# Nanobody side-chain changes at the surface of YoeB

The site on toxin YoeB from Candidatus Collierbacteria posed a mixed chemical problem. Greasy side chains lay among acidic and basic ones, so a binder had to cover nonpolar surface without stranding charges away from water or a partner. Every gain, loss and tie described here was estimated by computation, as was every structure, and none was measured.

Target sequence: MFTILPIDPEVIDQAKKHNLSKKFQKCCDLIVTNIVHPSLNVELMKPKQLEIYSFRIDRKYRALFLYQDNKQAIEIVAITVHYH

Starting nanobody: QVQLVESGGGLVQAGGSLRLSCAASGRTSDIKYLGWFRQAPGKEREFVAAISWSRGRTYYADSVKGRFTISRDNAKNTVYLQMNSLKPEDTAVYYCAAYFFNTDRPSSDAITIYWGQGTQVTVSS

Backbone model:
């Protein structure tokens, strides 16, 4: 179980820009209770040394995040477009 | 175009301290994180510490938590790594890195990194 750190207004604005606010919140609720849920499709991003992860919001968008506090918290840092 | 210039490396005895600096210049307005990686001989480059540019939030590898402190000087576009309680295992070339997140690009291209040239830190016993 994870705590989501306060989300940067820039990330909130990115979600609003793409009409993702409801889907994004649903993913946030799910990741807190079950980060391994298949619908999240958590991936380690390249370059792997940065330890930046992503989870799926929908078919087109993913959120980038970092683990914090000895993997007890998550910091969401950006929303990206998922192609391919 | 971002240029990163590291300084402050050198030789120090175990238990000692060093302060590294990384000055960023060029198109710095889009930088999201500025940080440090290190590479020991025969090993892969590994993350050490980073600071978020806008919020000053800090991130550390477990191996350096409590010993290293990253900080930023807003006026100079410079980040510092204060390295205390140094151990021989900290011996490496330390690289400054600047990260950008590409929000409208594919996830495989979501992160862009610029690297400095590196500065040697050697910790003797």

Numbering runs sequentially along each chain, without an antibody scheme. At the start, the binder's CDR3 made most of the contacts: Phe101 lay against the target's Ile52, Leu64, Val77 and Ala78, Asp104 paired with target Lys17, and Ser107 shared a backbone hydrogen bond with target Val81. All changes were in the binder, and each variant was compared with its parent, the best design up to then.

## Y33M + Y99D + D104F

The predicted effect of Y33M + Y99D + D104F was neutral, and the parent stayed. In CDR3, Asp99 lost tyrosine's contact with target Leu50, while Phe104 gave up the salt bridge to target Lys17 and lay on Leu50 instead. Met33 in CDR1 only grazed that leucine. The binder adopted a different pose, so the tie said little about the individual changes.

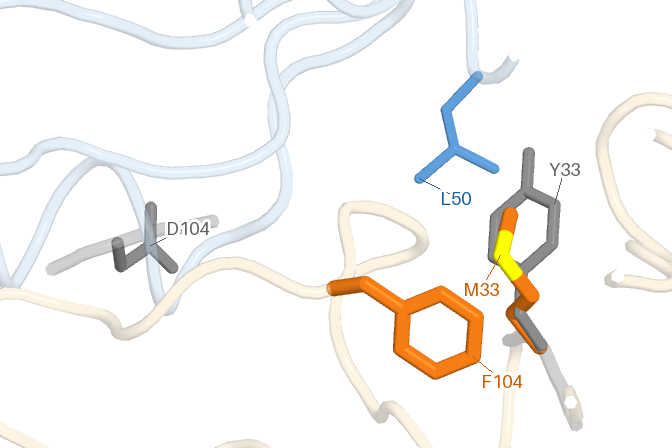
D104F and Y33M near target Leu50, with the old binder laid onto the new pose; old side chains are gray, new ones orange and target residues blue. Here and below, any dashes link polar atoms that lie close in one sampled model; the text counts only contacts that most of the models share.

## D30S + S54R + Y99I

D30S + S54R + Y99I had a positive predicted effect and became the parent. Arg54 in CDR2 formed salt bridges with the target's Asp8 and Glu10, where serine had made no lasting contact. Ile99 touched target Leu50 more lightly than tyrosine had, and CDR1 position 30 remained unengaged. Charge pairing was a plausible explanation, though the changes were not separated.

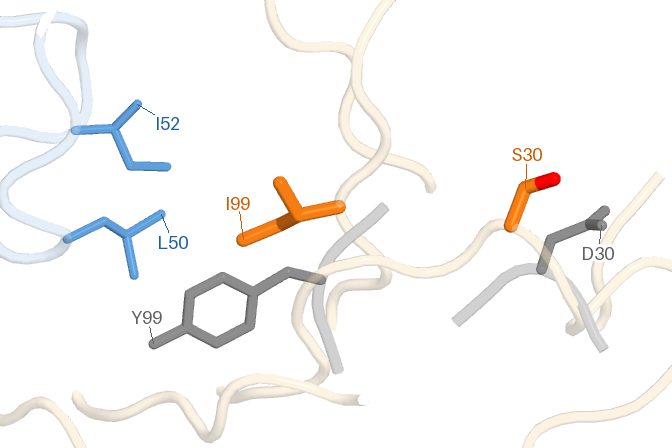
Y99I and D30S, shown with target Leu50 and Ile52.

## T58R + I99R + D104E

For T58R + I99R + D104E, the predicted effect was negative. Glu104 kept the salt bridge to target Lys17, but Arg58 in CDR2 found no steady partner and Arg99 merely brushed target Leu50. The pose shifted, and binder Pro106 and Ile111 lost their packing on target Val81 and Met45, which may have outweighed new contacts elsewhere.

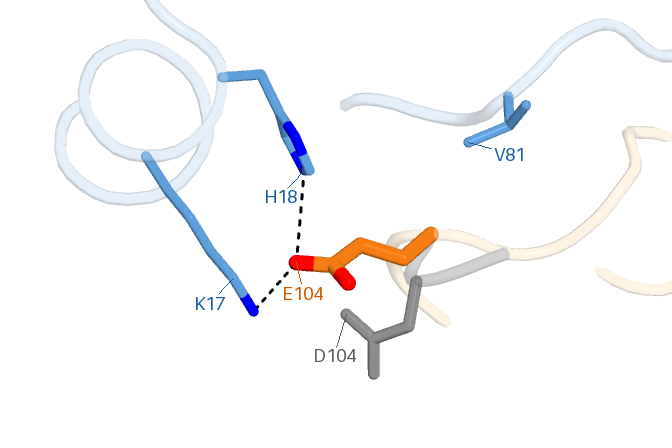
D104E beside target Lys17, His18 and Val81.

## Y59I

Y59I alone gave a negative predicted effect. Isoleucine at this CDR2 position still lay against target Leu50, as tyrosine had, but binder Pro106 came away from target Val81 and Tyr83. The branched replacement may have seated the nanobody differently, at a cost to CDR3.

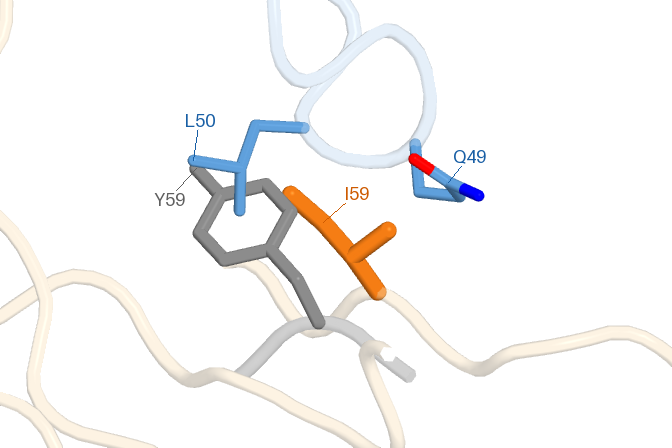
Y59I with target Gln49 and Leu50.

## Y59F + F101M

The predicted effect was negative for Y59F + F101M. The changes removed a hydroxyl from the ring on target Leu50 and put a flexible chain in place of the ring on target Ile52, Leu64, Val77 and Ala78. No reliable pose emerged, and neither change could be singled out.

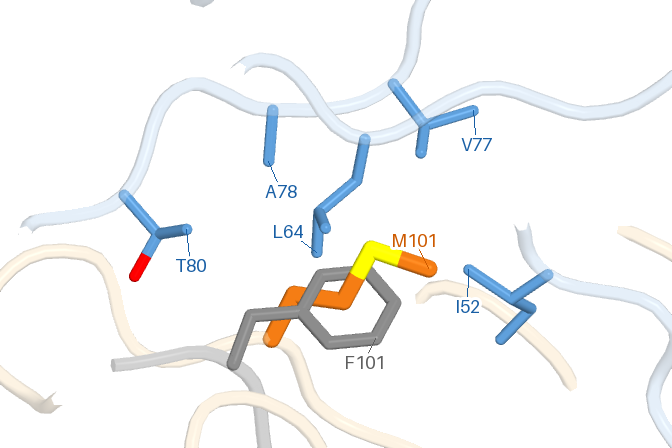
F101M with target Ile52, Leu64, Val77, Ala78 and Thr80.

## Y33M

On its own, Y33M had a negative predicted effect. In this parent, Tyr33 rested on the target's Leu50 and Ile52, whereas methionine held no steady contact. The binder also lost its salt bridge to target Lys17 and packing on Val81 and Thr80. The ring probably helped position this pose; the earlier tie involving Met33 came with other changes and another pose.

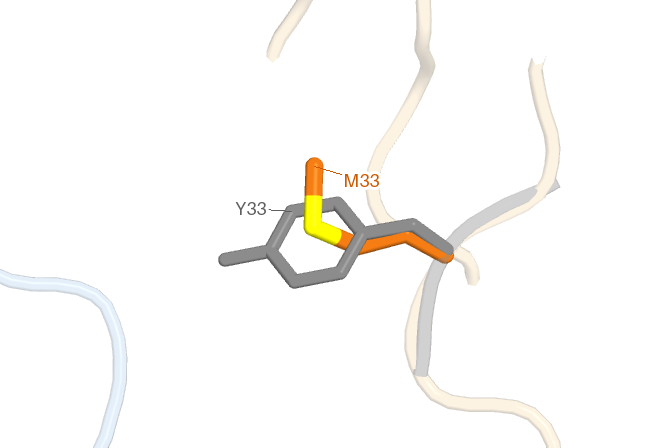
Y33M with the old binder laid onto the new pose, and no target residue near enough to draw.

## F101L + S107V

F101L + S107V was neutral in its predicted effect and was not kept. Leu101 retained the target's Leu64 and Val77 but no longer reached Ile52 or Ala78. Val107 added packing on target Met45 and His82, and its backbone bonded to Val81 where serine's had bonded to Tyr83. Those additions may have offset the smaller side chain at 101.

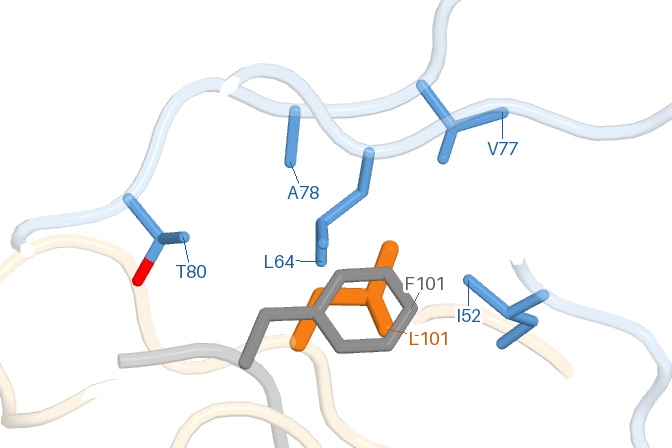
F101L among target Ile52, Leu64, Val77, Ala78 and Thr80.

## Y59D + I111M

With Y59D + I111M, the predicted effect was negative. Tyr59 had covered target Leu50, and Ile111 in CDR3 had lain against target Met45. A carboxylate would be a poor partner for leucine, but the variant could not be placed with confidence, leaving the cause unresolved.

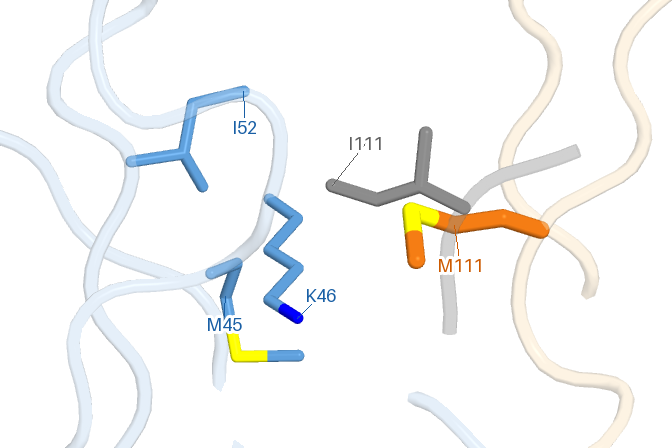
I111M near target Met45, Lys46 and Ile52, with the variant laid onto the parent's pose.

## I99M + F101I

I99M + F101I produced a negative predicted effect. Met99 reached target Ile52, while Ile101 lost that residue but kept Leu64, Val77 and Ala78. Binder Pro106 and Ile111 also let go of target Val81 and Met45. Nonpolar character alone apparently did not preserve the loop's fit.

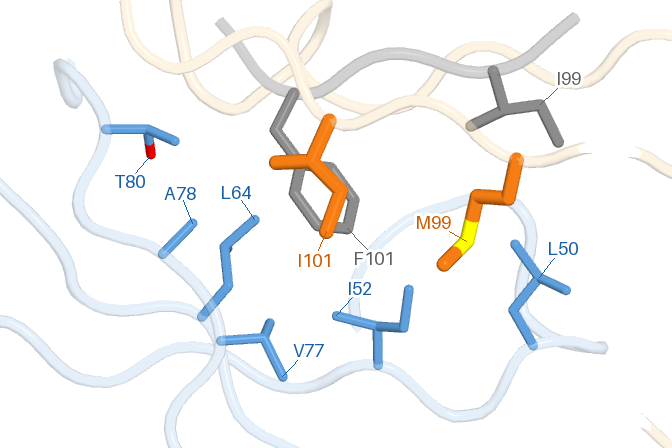
F101I and I99M with target Leu50, Ile52, Leu64, Val77 and Ala78.

## Y59P + P106K + S107N

The predicted effect of Y59P + P106K + S107N was roughly nil, so the parent remained. Pro59 left target Leu50, Lys106 kept target Tyr83 but not Val81, and Asn107 lost the backbone bond to Tyr83. Binder Ile99 and Ile113 gained packing on target Leu50 and Pro47, perhaps compensating. Tyr59 was therefore dispensable in at least one combination.

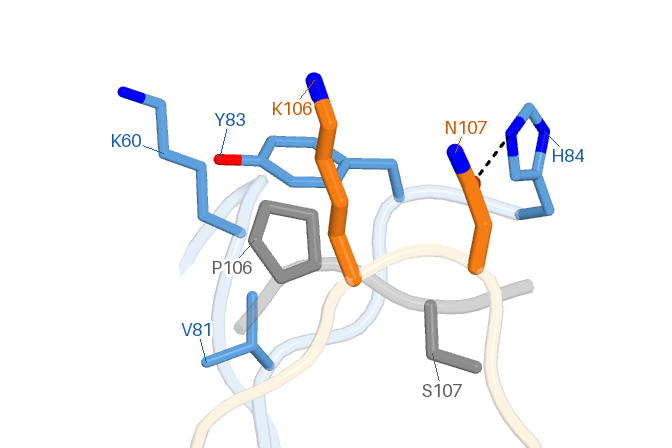
P106K and S107N near target Lys60, Val81, Tyr83 and His84.

## P106L + S107W

P106L + S107W also had a neutral predicted effect and was set aside. Leu106 held target Val81 but not Tyr83, and Trp107 only skimmed Tyr83, without serine's backbone bond. Binder Arg57 gained a hydrogen bond to target Gln68. This stretch of CDR3 seemed to tolerate bulk without profiting from it.

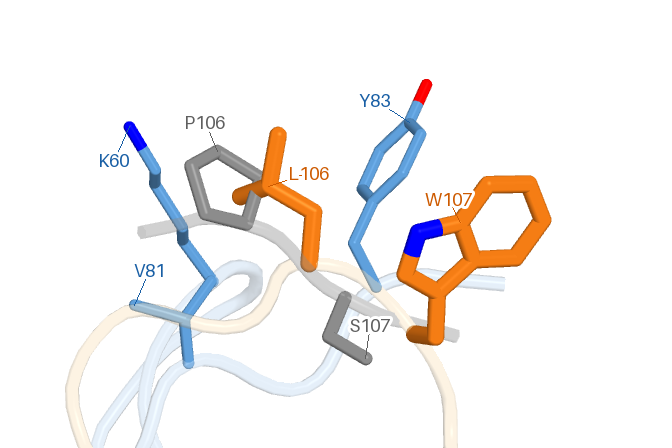
P106L and S107W beside target Lys60, Val81 and Tyr83.

## T103W

T103W was negative in its predicted effect. Threonine's backbone had hydrogen-bonded to target His18; tryptophan instead lay against the target's Glu10, Gln14 and Ala78. Binder Phe101 lost Ala78, while Pro106 and Ile111 lost target Val81 and Met45. The large ring probably won its contacts by displacing the rest of CDR3.

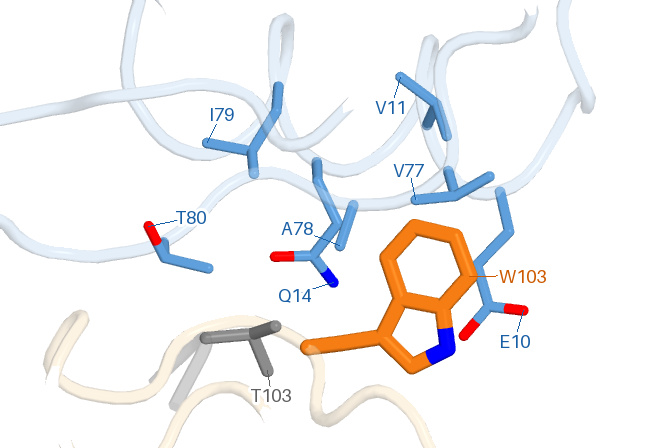
T103W with target Glu10, Gln14 and Ala78 among the surrounding residues.

## F101S + S108Y

F101S + S108Y had a strongly negative predicted effect, and no dependable pose was found. Serine could hardly cover the nonpolar target patch that Phe101 had occupied, which was the likelier cause. However, a bulky tyrosine replaced Ser108 beside target His82 at the same time and may have contributed.

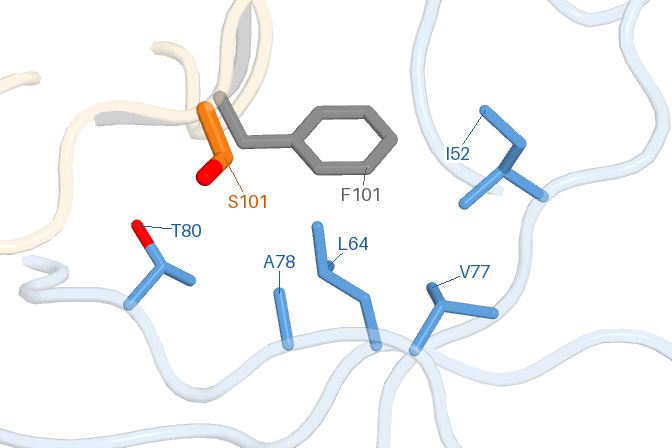
F101S with target Ile52, Leu64, Val77, Ala78 and Thr80.

## W53V + R105T

The predicted effect of W53V + R105T was positive, and both changes were carried forward. Neither tryptophan nor valine at CDR2 position 53 held the target steadily, and Thr105 in CDR3 only grazed target Val81, as arginine had. Binder Ile111 even lost target Met45. The contacts did not explain the gain.

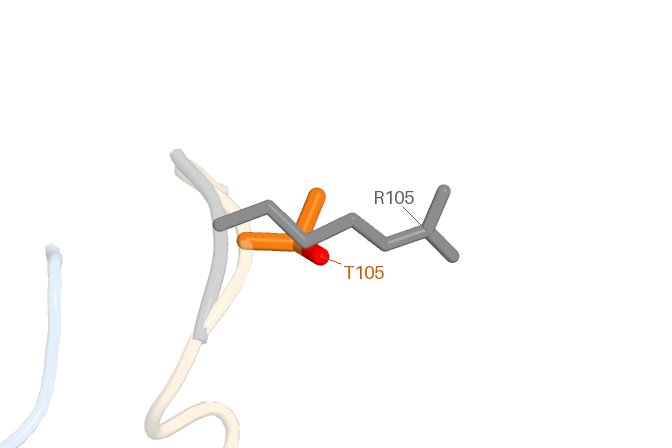
R105T, with no target residue close enough to draw.

## Y33A + I99T + S107H

For Y33A + I99T + S107H, the predicted effect was sharply negative, with no trustworthy pose. Alanine removed the ring from target Leu50 and Ile52, threonine added polarity near Leu50, and histidine enlarged a position whose backbone had bonded to target Val81. The result fitted a role for Tyr33 without isolating it.

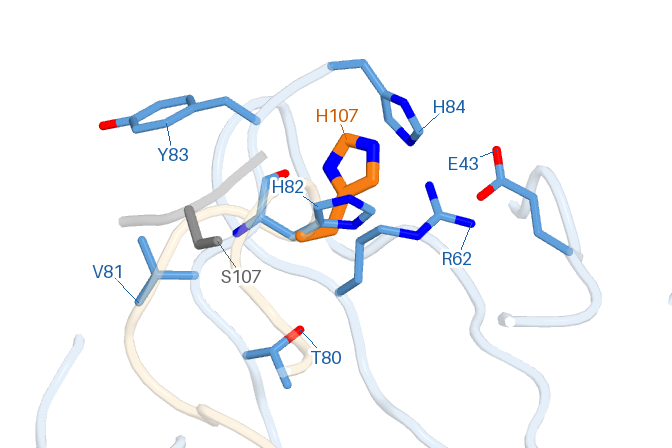
S107H near target Arg62, Val81, His82 and Tyr83, with the variant laid onto the parent's pose.

## R54S + T105R + T112Y

R54S + T105R + T112Y gave a large negative predicted effect and could not be positioned reliably. Ser54 could not supply arginine's salt bridge to target Asp8, whereas Thr105 and Thr112 in CDR3 had made little or no contact. Loss of that charge pair was a reasonable suspect, though the other changes might have disturbed the loop.

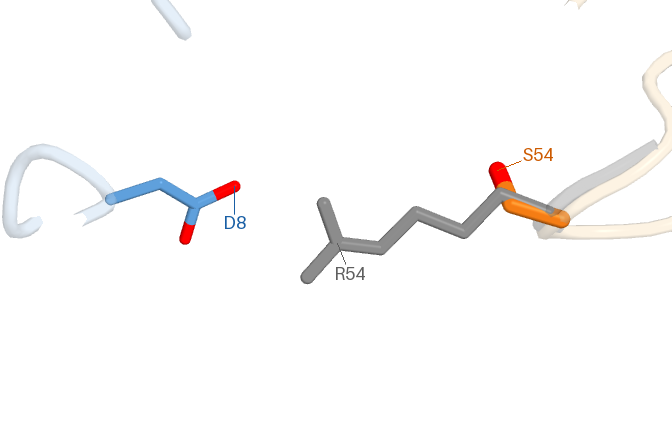
R54S near target Asp8, with the variant laid onto the parent's pose.

## A110L

A110L had a positive predicted effect and entered the parent. Alanine at this CDR3 position had touched the target's Thr80 and His82. Leucine kept His82 and, in place of Thr80, reached Met45, Arg62 and Leu64, while binder Ile111 regained target Met45. The longer side chain apparently filled available space against nonpolar atoms, which even arginine offers along its stem.

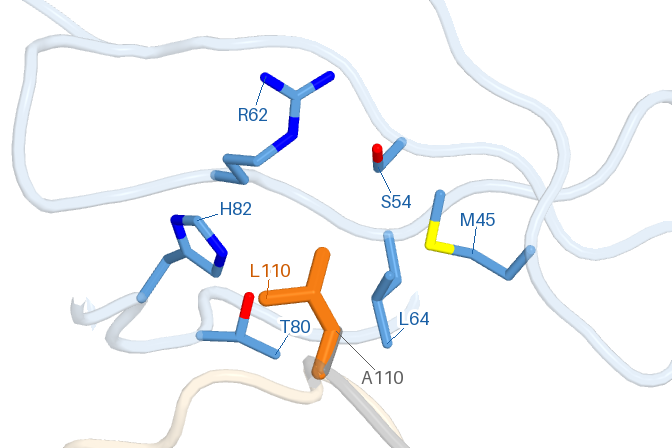
A110L among target Met45, Ser54, Arg62, Leu64, Thr80 and His82.

## T105R

Restoring arginine with T105R gave a negative predicted effect. Both side chains scarcely met target Val81, and binder Arg57 actually gained a salt bridge to target Glu51, so the contacts left the loss unexplained. The result did suggest that threonine had contributed to the earlier gain from W53V + R105T.

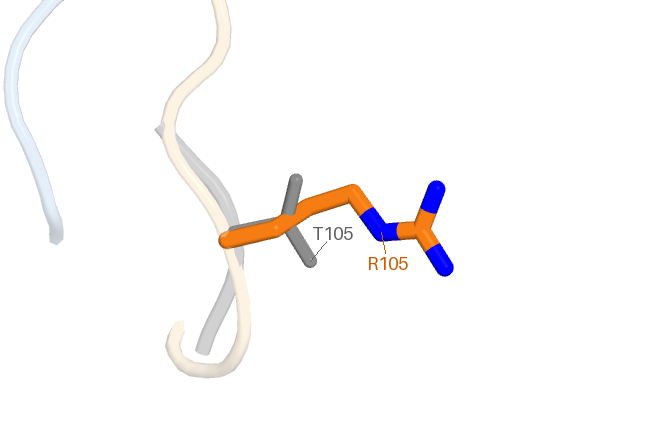
T105R, with no target residue within drawing distance.

## D30S + W53V + S54R + Y99I + R105T + A110L

The best design overall was the A110L variant, which carried these six changes. It was predicted to be far better than the start, and its interface was modelled with confidence.

Final nanobody: QVQLVESGGGLVQAGGSLRLSCAASGRTSSIKYLGWFRQAPGKEREFVAAISVRRGRTYYADSVKGRFTISRDNAKNTVYLQMNSLKPEDTAVYYCAAIFFNTDTPSSDLITIYWGQGTQVTVSS

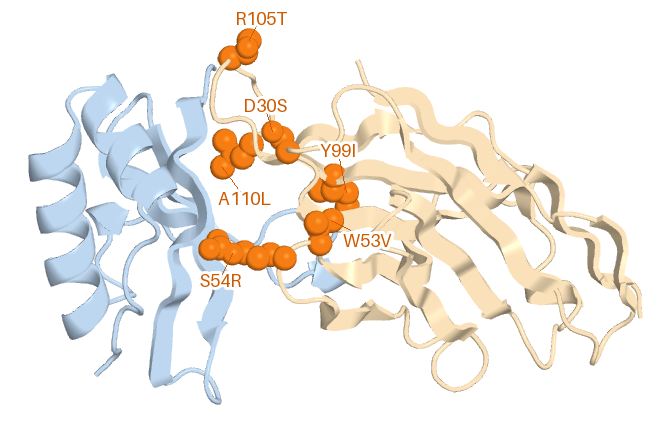
The final complex, with the target pale blue, the binder pale orange and side chains that differ from the start as orange spheres.

## What the predictions favored at this site

The predictions favored a nonpolar center. Binder Phe101 spanned the target's Ile52, Leu64, Val77 and Ala78, and no variant replacing it did better. Leucine suited position 110, with Ile111 alongside on target Met45 and Ile52. Binder Tyr33, Phe47 and Tyr59 covered target Leu50, and both tyrosines did better than their single replacements.

Around that center, the favored design paired opposite charges: binder Arg54 with target Asp8, Arg55 with Glu75, and Asp104 with Lys17. The backbones of binder Asn102, Ser107 and Ser108 bonded to the target's Val81 to Tyr83 stretch, where Pro106 also packed. Side chains at 106 and 107 appeared fairly exchangeable, while threonine was preferred to arginine at 105.

The predictions argued against tryptophan at 103 and, less conclusively, against a small polar residue at 101 or loss of the positive charge at 54. New contacts were usually a poor trade when CDR3 loosened its hold on target Val81 and Met45 to make them.